Designing a minibinder against holo-[acyl-carrier-protein] synthase

The surface covered by this binder was mostly a stretch of beta strands, with exposed hydrophobic side chains bordered by charged residues, loops and helices. It belonged to holo-[acyl-carrier-protein] synthase from a Gammaproteobacteria bacterium. The binder was a 93-residue protein with three helices and a tail. All structures and binding outcomes here came from calculation, with no laboratory measurement.

Target sequence: MSDALFNDFQLYLETAQVESINEELKLLGVGCDICRVGRLEYLYEKWGEKIGVRILSPQEMSIWITKKKSIHFLAKRWAGNKAVVKALGLGFRKGLRWREISILNDKNGKPFVQFTGQTKQLLVSDKQQVKCYISLADEEMQALAYCVAFISITPQPSG

Starting binder: NRFRELLQKAAFILENLLEDMKKEGANPEIVAILAQFLQAQQQYIQSGDNSEAALEKFAAKQDELNRQLYRVRVNSGDFFYSDRFDDDDDDDQ

Predicted starting complex, target first:
Amino acid sequence: MSDALFNDFQLYLETAQVESINEELKLLGVGCDICRVGRLEYLYEKWGEKIGVRILSPQEMSIWITKKKSIHFLAKRWAGNKAVVKALGLGFRKGLRWREISILNDKNGKPFVQFTGQTKQLLVSDKQQVKCYISLADEEMQALAYCVAFISITPQPSG
Amino acid sequence: NRFRELLQKAAFILENLLEDMKKEGANPEIVAILAQFLQAQQQYIQSGDNSEAALEKFAAKQDELNRQLYRVRVNSGDFFYSDRFDDDDDDDQ
Repeated sequence: MSDALFNDFQLYLETAQVESINEELKLLGVGCDICRVGRLEYLYEKWGEKIGVRILSPQEMSIWITKKKSIHFLAKRWAGNKAVVKALGLGFRKGLRWREISILNDKNGKPFVQFTGQTKQLLVSDKQQVKCYISLADEEMQALAYCVAFISITPQPSG
Repeated sequence: NRFRELLQKAAFILENLLEDMKKEGANPEIVAILAQFLQAQQQYIQSGDNSEAALEKFAAKQDELNRQLYRVRVNSGDFFYSDRFDDDDDDDQ
């Protein structure tokens, strides 16, 4: 299991408690999703690399190639995107786009969620933005993702 | 297993977040749904059952709770929700 993401949860909880005194952060939701690796194996056998194009952002596609097109990587990303969407409570019908949600790692290996395109326009404005924190795990046959989402309300400029 | 460990730590975090939400007067329907998320995690954790059937039962409960959460958020307008969805999916003008 990624302890880096749980360290982020603990740090974020401490920060959220301070900022809830100022009422800048509000818990939006929680999402958890489990993906069978065999489902992605089947789709990969059927569609080849086209499944990666459908699921992955361009940045994630580059990473997937360096991981020798690992099916476990795809399964974690499938579960991760679903967990994010569930945490937001919006569903894909409301304008969220699968390939506009990227789960990336910073230089310390910590996973983070990035939004682009139309999805970013739904979730980020100059007054408020959605922040997602995510943890990923896999076993031989399944991948699991767990996402906690917050809405951060940016205070008016202090001057 | 790795899933159980992740869910145990996530359950601790969710429990703390729920306590904070109660103290701050959050919408009690949302709190109740998130408490059921926590309960479903704890039931899976405590079962010790690694079968696909146990995961599917957990996933199905989670999907139902997510649908409930969505409906409550639509009805309450708790966040930037209405501005993002003023476009009617119905194109009938």

In the starting model, binder helix 1 ran from target D138 and E139 past Y146 to L27. Helix 2 met target V30 and Y146, helix 3 formed salt bridges with target R36 and K86, and the tail lay near target L90. Each round modified the working design, meaning the best one so far, and was judged against it.

1. The opening round combined K9M+L17Y+F85W. Binder K9 had paired with target D3 and touched F6, binder L17 had rested on target L27 and F150, and binder F85 had met target L90 and K94. The variant was predicted to bind far worse and was dropped. It could not be placed reliably on the target, so its contacts were unknown. A lost salt bridge or crowding by larger rings may have contributed, but no single replacement could be blamed.

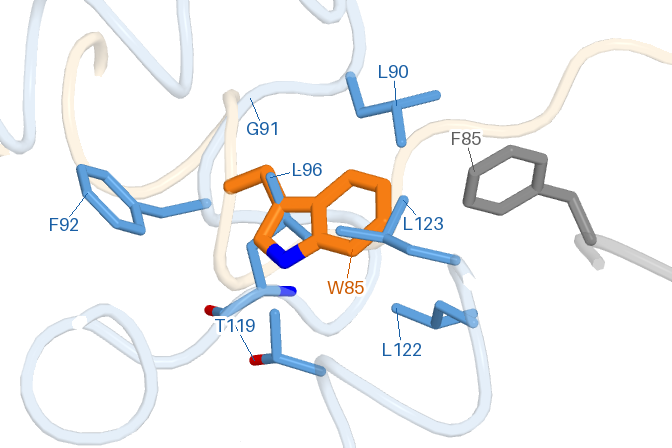
F85W near target L90, F92 and L123, with the variant laid onto the earlier pose, the old side chain gray, the new one orange and target residues blue. These views use one predicted model apiece and draw its polar contacts as dashes; the discussion ignores those that don't recur across predictions.

2. In A10K+L17T+F85N, the original alanine had touched target Y146, the leucine L27 and F150, and the phenylalanine L90 and K94. This set scored below the working design. The binder shifted, with K10 reaching target L11, T17 keeping only target F150, and N85 finding no lasting partner. Lysine may have been too long for the space beside target Y146, although the lost hydrophobic contacts at the other positions could also have mattered.

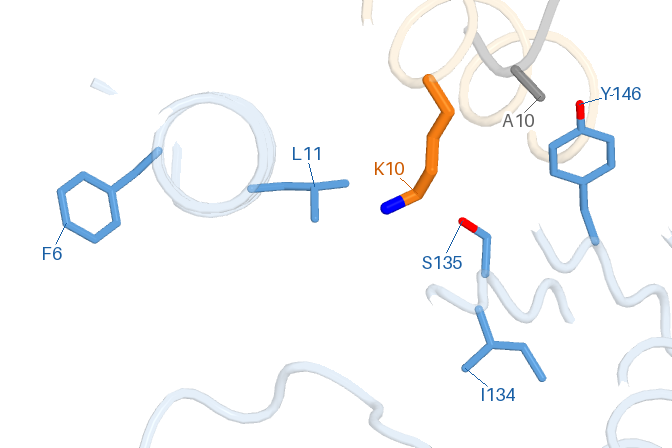
A10K among target F6, L11, S135 and Y146.

3. L17K changed only the helix 1 leucine that lay against target L27 and F150. It was predicted to impair binding and was not kept. Lysine retained both neighbors and added a hydrogen bond to target S20, but the pose moved, separating binder R2 from target E139 and binder F3 from target A137. The new bond probably did not repay the cost of putting a charge beside a hydrophobic patch.

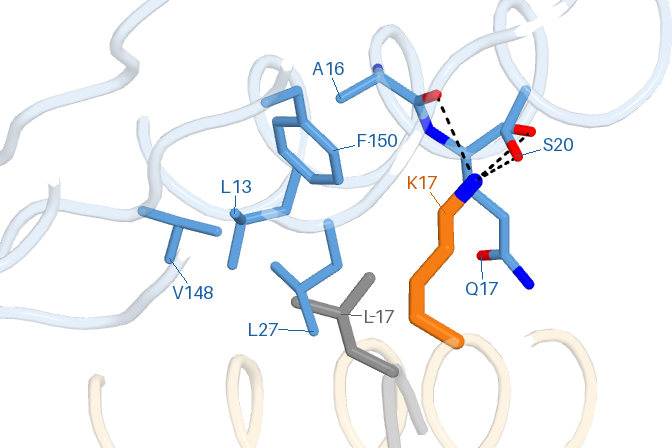
L17K beside target S20, L27 and F150.

4. L17R put arginine in place of the same leucine over target L27 and F150. The variant was predicted to bind worse, so leucine stayed. Arginine likewise touched both residues and hydrogen-bonded to target S20, while the shifted binder lost contacts at R2 and F3. Together, these two rounds suggested that a long, positive side chain here unsettled the start of helix 1.

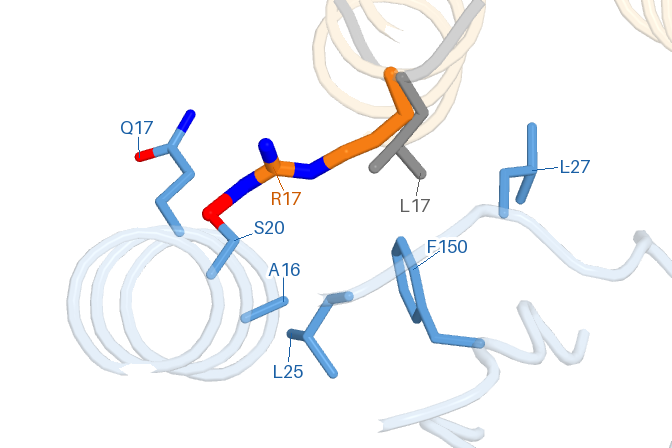
L17R near target S20, L27 and F150, with the old binder laid onto the new pose.

5. Q62V replaced a helix 3 glutamine that only grazed target C32. Predicted binding was essentially unchanged, and the working design stood. Valine settled against that cysteine, but the pose shifted, and binder I13 and F85 lost target L13 and K94, respectively. The local gain and distant losses may have canceled.

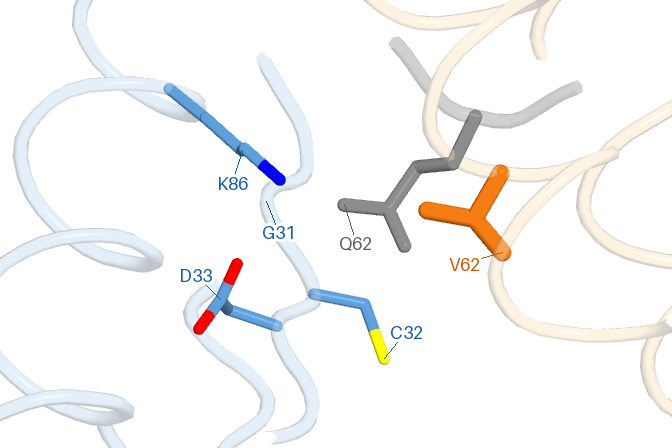
Q62V next to target G31, C32, D33 and K86.

6. L6W enlarged a helix 1 residue seated on target S135, L136, L144 and Y146. It scored below the working design and was discarded. Tryptophan reached target L5 and A137 and gave up L136, while binder R2 lost its backbone hydrogen bond to target E139. The bulky ring probably nudged the helix out of place.

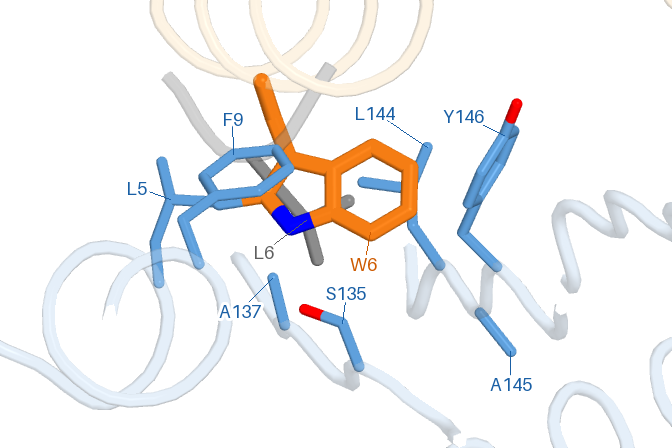
L6W among target L5, S135, A137, L144 and Y146.

7. R73G removed a helix 3 side chain that lay against target L28 and hydrogen-bonded to its backbone. The replacement was predicted to impair binding severely, so arginine remained. No trustworthy bound arrangement emerged. Glycine cannot supply that side-chain bond and also tends to destabilize helices, so either effect might have been responsible.

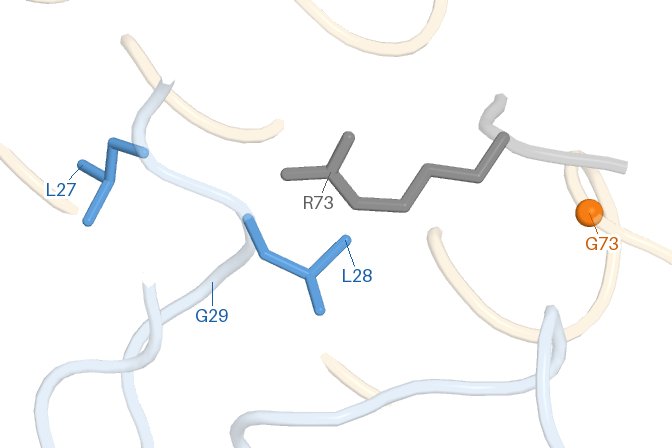
R73G beside target L27, L28 and G29.

8. E19A changed a helix 1 glutamate with no persistent target contact. The variant was predicted to bind better and became the working design. Alanine also stayed clear of the target, although binder L6 picked up target A137. The contacts did little to explain the gain; alanine's preference for helices or the removal of a negative charge may have helped.

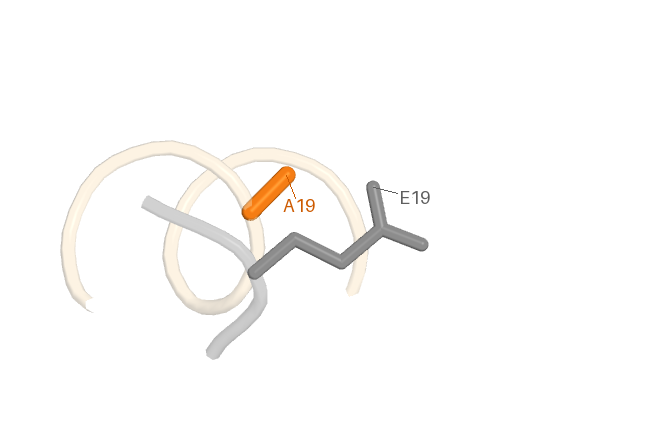
E19A on the binder, with no target residue near enough to draw.

9. Next came L17T+E24Q+F80A. Binder L17 had touched target L27 and F150, binder E24 had no regular partner, and binder F80 by now lay against target L28, Q128, V130 and I151. The combination scored above the working design, and all three replacements were carried forward. Threonine kept both of leucine's partners, while Q24 and A80 stayed off the target. In the shifted pose, binder F79 reached target I151, and binder K9 and I13 met target L5 and Y133, respectively. Removing one tail ring may have made room for its neighbor, but no replacement was tested alone, and L17T had also been part of the losing set in round 2.

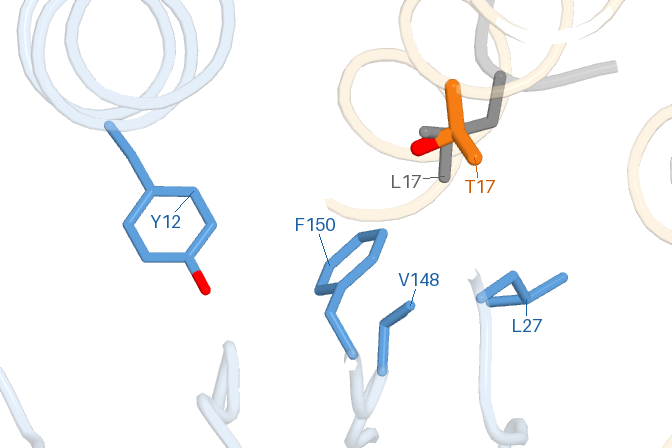
L17T near target Y12, L27, V148 and F150.

10. F3H altered the helix 1 ring nestled among target A137, D138, E139, Q142, A143 and L144. The variant was predicted to bind far worse and was rejected. Histidine kept all those neighbors except A137, and binder R2 lost its hydrogen bond to the target D138 backbone. So large a penalty with such similar contacts suggested that the site needed the larger, more hydrophobic ring of phenylalanine.

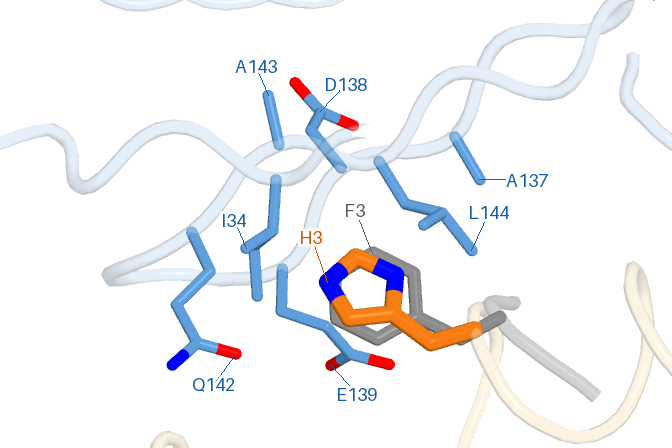
F3H surrounded by target A137, D138, E139, Q142 and L144.

11. N66R replaced a helix 3 asparagine that hydrogen-bonded to the target backbone at V30 and K86. It was predicted to improve binding and joined the working design. Arginine gave up those bonds and lay against target K86, while binder F79 gained target L27. Its long side chain may have packed better, but the contacts offered no clear explanation, particularly with two positive residues now adjacent.

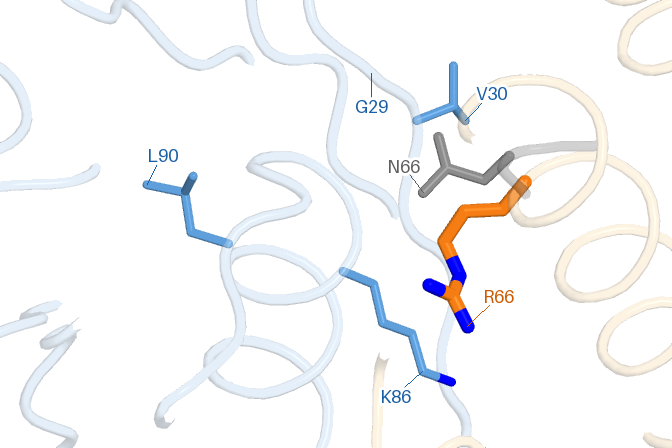
N66R alongside target V30, K86 and L90.

12. L34F+R84Y+D90N changed a helix 2 leucine touching target L27 and two tail residues without stable contacts. The set scored far below the working design. Binder F34 spread over target L27, G29 and V30, binder Y84 met target F92 and L122, and binder N90 brushed target R93. Meanwhile, binder F79 left target K26 and L27, and binder Q62 lost its packing against target Y146. The new rings may have displaced more useful interactions.

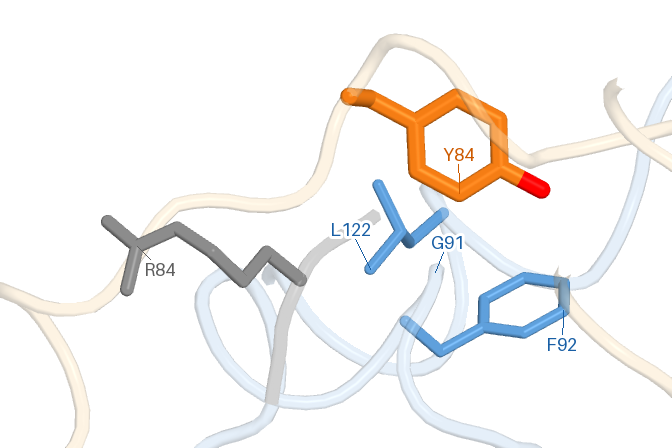
R84Y near target G91, F92 and L122, with the old binder laid onto the new pose.

13. In Q8F+R66D+L69M, the glutamine had made no lasting contact, the arginine had leaned on target K86, and the leucine had skimmed target G29 and V30. Predicted binding was far worse, and the set was dropped. The model gave no dependable pose. Aspartate might have been expected to attract target K86, but it is short and poorly suited to helices; the other replacements could equally have caused the loss.

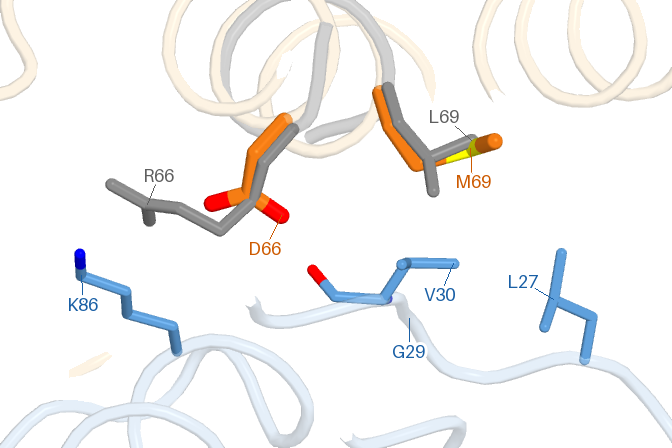
R66D+L69M near target L27, G29, V30 and K86, with the variant laid onto the earlier pose.

14. E52P+A59V+D90V replaced a glutamate against target M141 and Q142, an alanine against target I34, and an unengaged tail aspartate. The variant scored about level with the working design and was not adopted. Proline kept target Q142, binder V59 touched target C32, and binder V90 met target V85, K86 and F92. Binder D91 also paired with target K86, but binder F79 lost target K26, L27 and I151. The tail appeared to have traded one attachment for another.

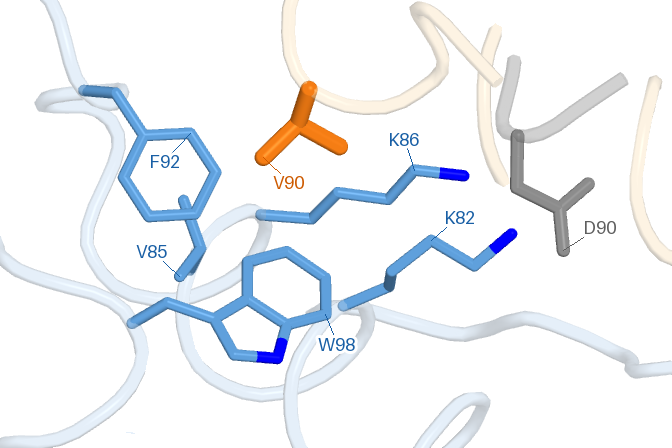
D90V near target V85, K86 and F92, with the old binder laid onto the new pose.

15. L7V+E56D+D63N involved a leucine on target L144 and Y146, and acids paired with target R36 and K86, respectively. It was predicted to leave binding much the same, so nothing was carried forward. Valine lost steady contact, binder D56 kept the salt bridge, and binder N63 hydrogen-bonded to target K86 and the C32 backbone. Binder F58 gained target Y146 while binder F79 lost contacts, suggesting another roughly even exchange.

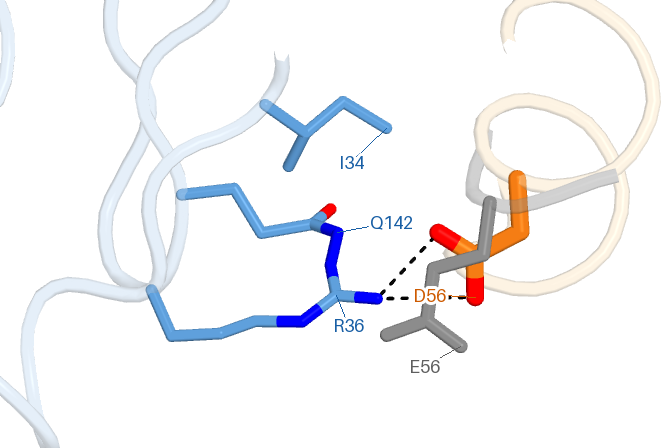
E56D beside target I34, R36 and Q142.

16. F37Q+Q62L+R84K changed a phenylalanine on target V30, a glutamine that now touched target C32 and hydrogen-bonded to Y146, and an unengaged arginine. The variant was predicted to bind worse and was set aside. Binder Q37 bonded to the target V30 backbone, binder L62 packed against the same valine, and binder K84 remained free. The pose shifted, and binder R2 lost its bonds to target D138 and E139. Rearranging the middle of the interface may have loosened that end.

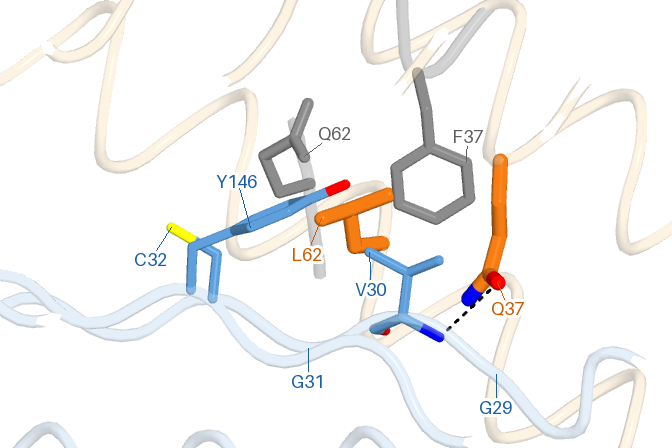
Q62L+F37Q near target V30, C32 and Y146.

The best design overall was the one from round 11, carrying L17T+E19A+E24Q+N66R+F80A. It was predicted to bind far better than the starting binder, with a confidently modelled interface.

Final binder: NRFRELLQKAAFILENTLADMKKQGANPEIVAILAQFLQAQQQYIQSGDNSEAALEKFAAKQDELRRQLYRVRVNSGDFAYSDRFDDDDDDDQ

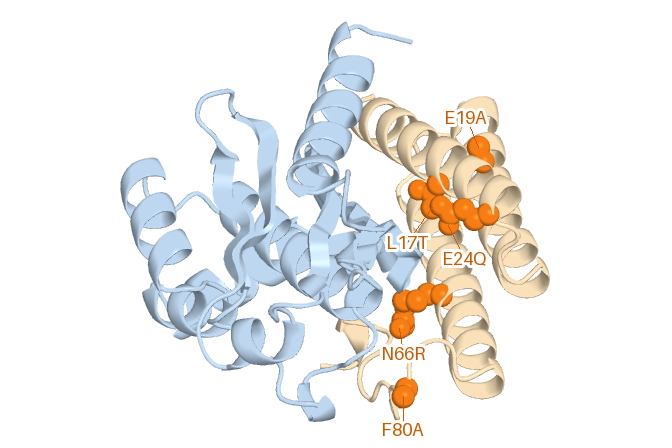
The whole final complex, with the target pale blue, the binder pale orange and side chains that differ from the start as orange spheres.

For this target, the predictions favored hydrophobic packing across the strands, held at the edges by polar bonds. On helix 1, that meant phenylalanine at binder position 3 against target A137 through L144, leucine at 6, and probably a small residue at 10 beside target Y146. Binder R2 secured target D138 and E139, and its contacts eroded in several lower-scoring variants. Near target L27, binder position 17 accommodated leucine or, in the right combination, threonine.

On helix 3, the favored design used arginine at 73 to bond to the target backbone at L27 and L28, arginine at 66 against target K86, and glutamine at 62 to bond to target Y146. Acids at binder positions 56 and 63 faced target R36 and K86, though conservative replacements were tolerated in combination. Binder F37 covered target V30, and binder F79 covered the patch around target L27 and I151. The predictions argued against histidine at binder position 3, tryptophan at 6, lysine or arginine at 17, and glycine at 73, and they often gave no reward for new contacts that displaced existing ones.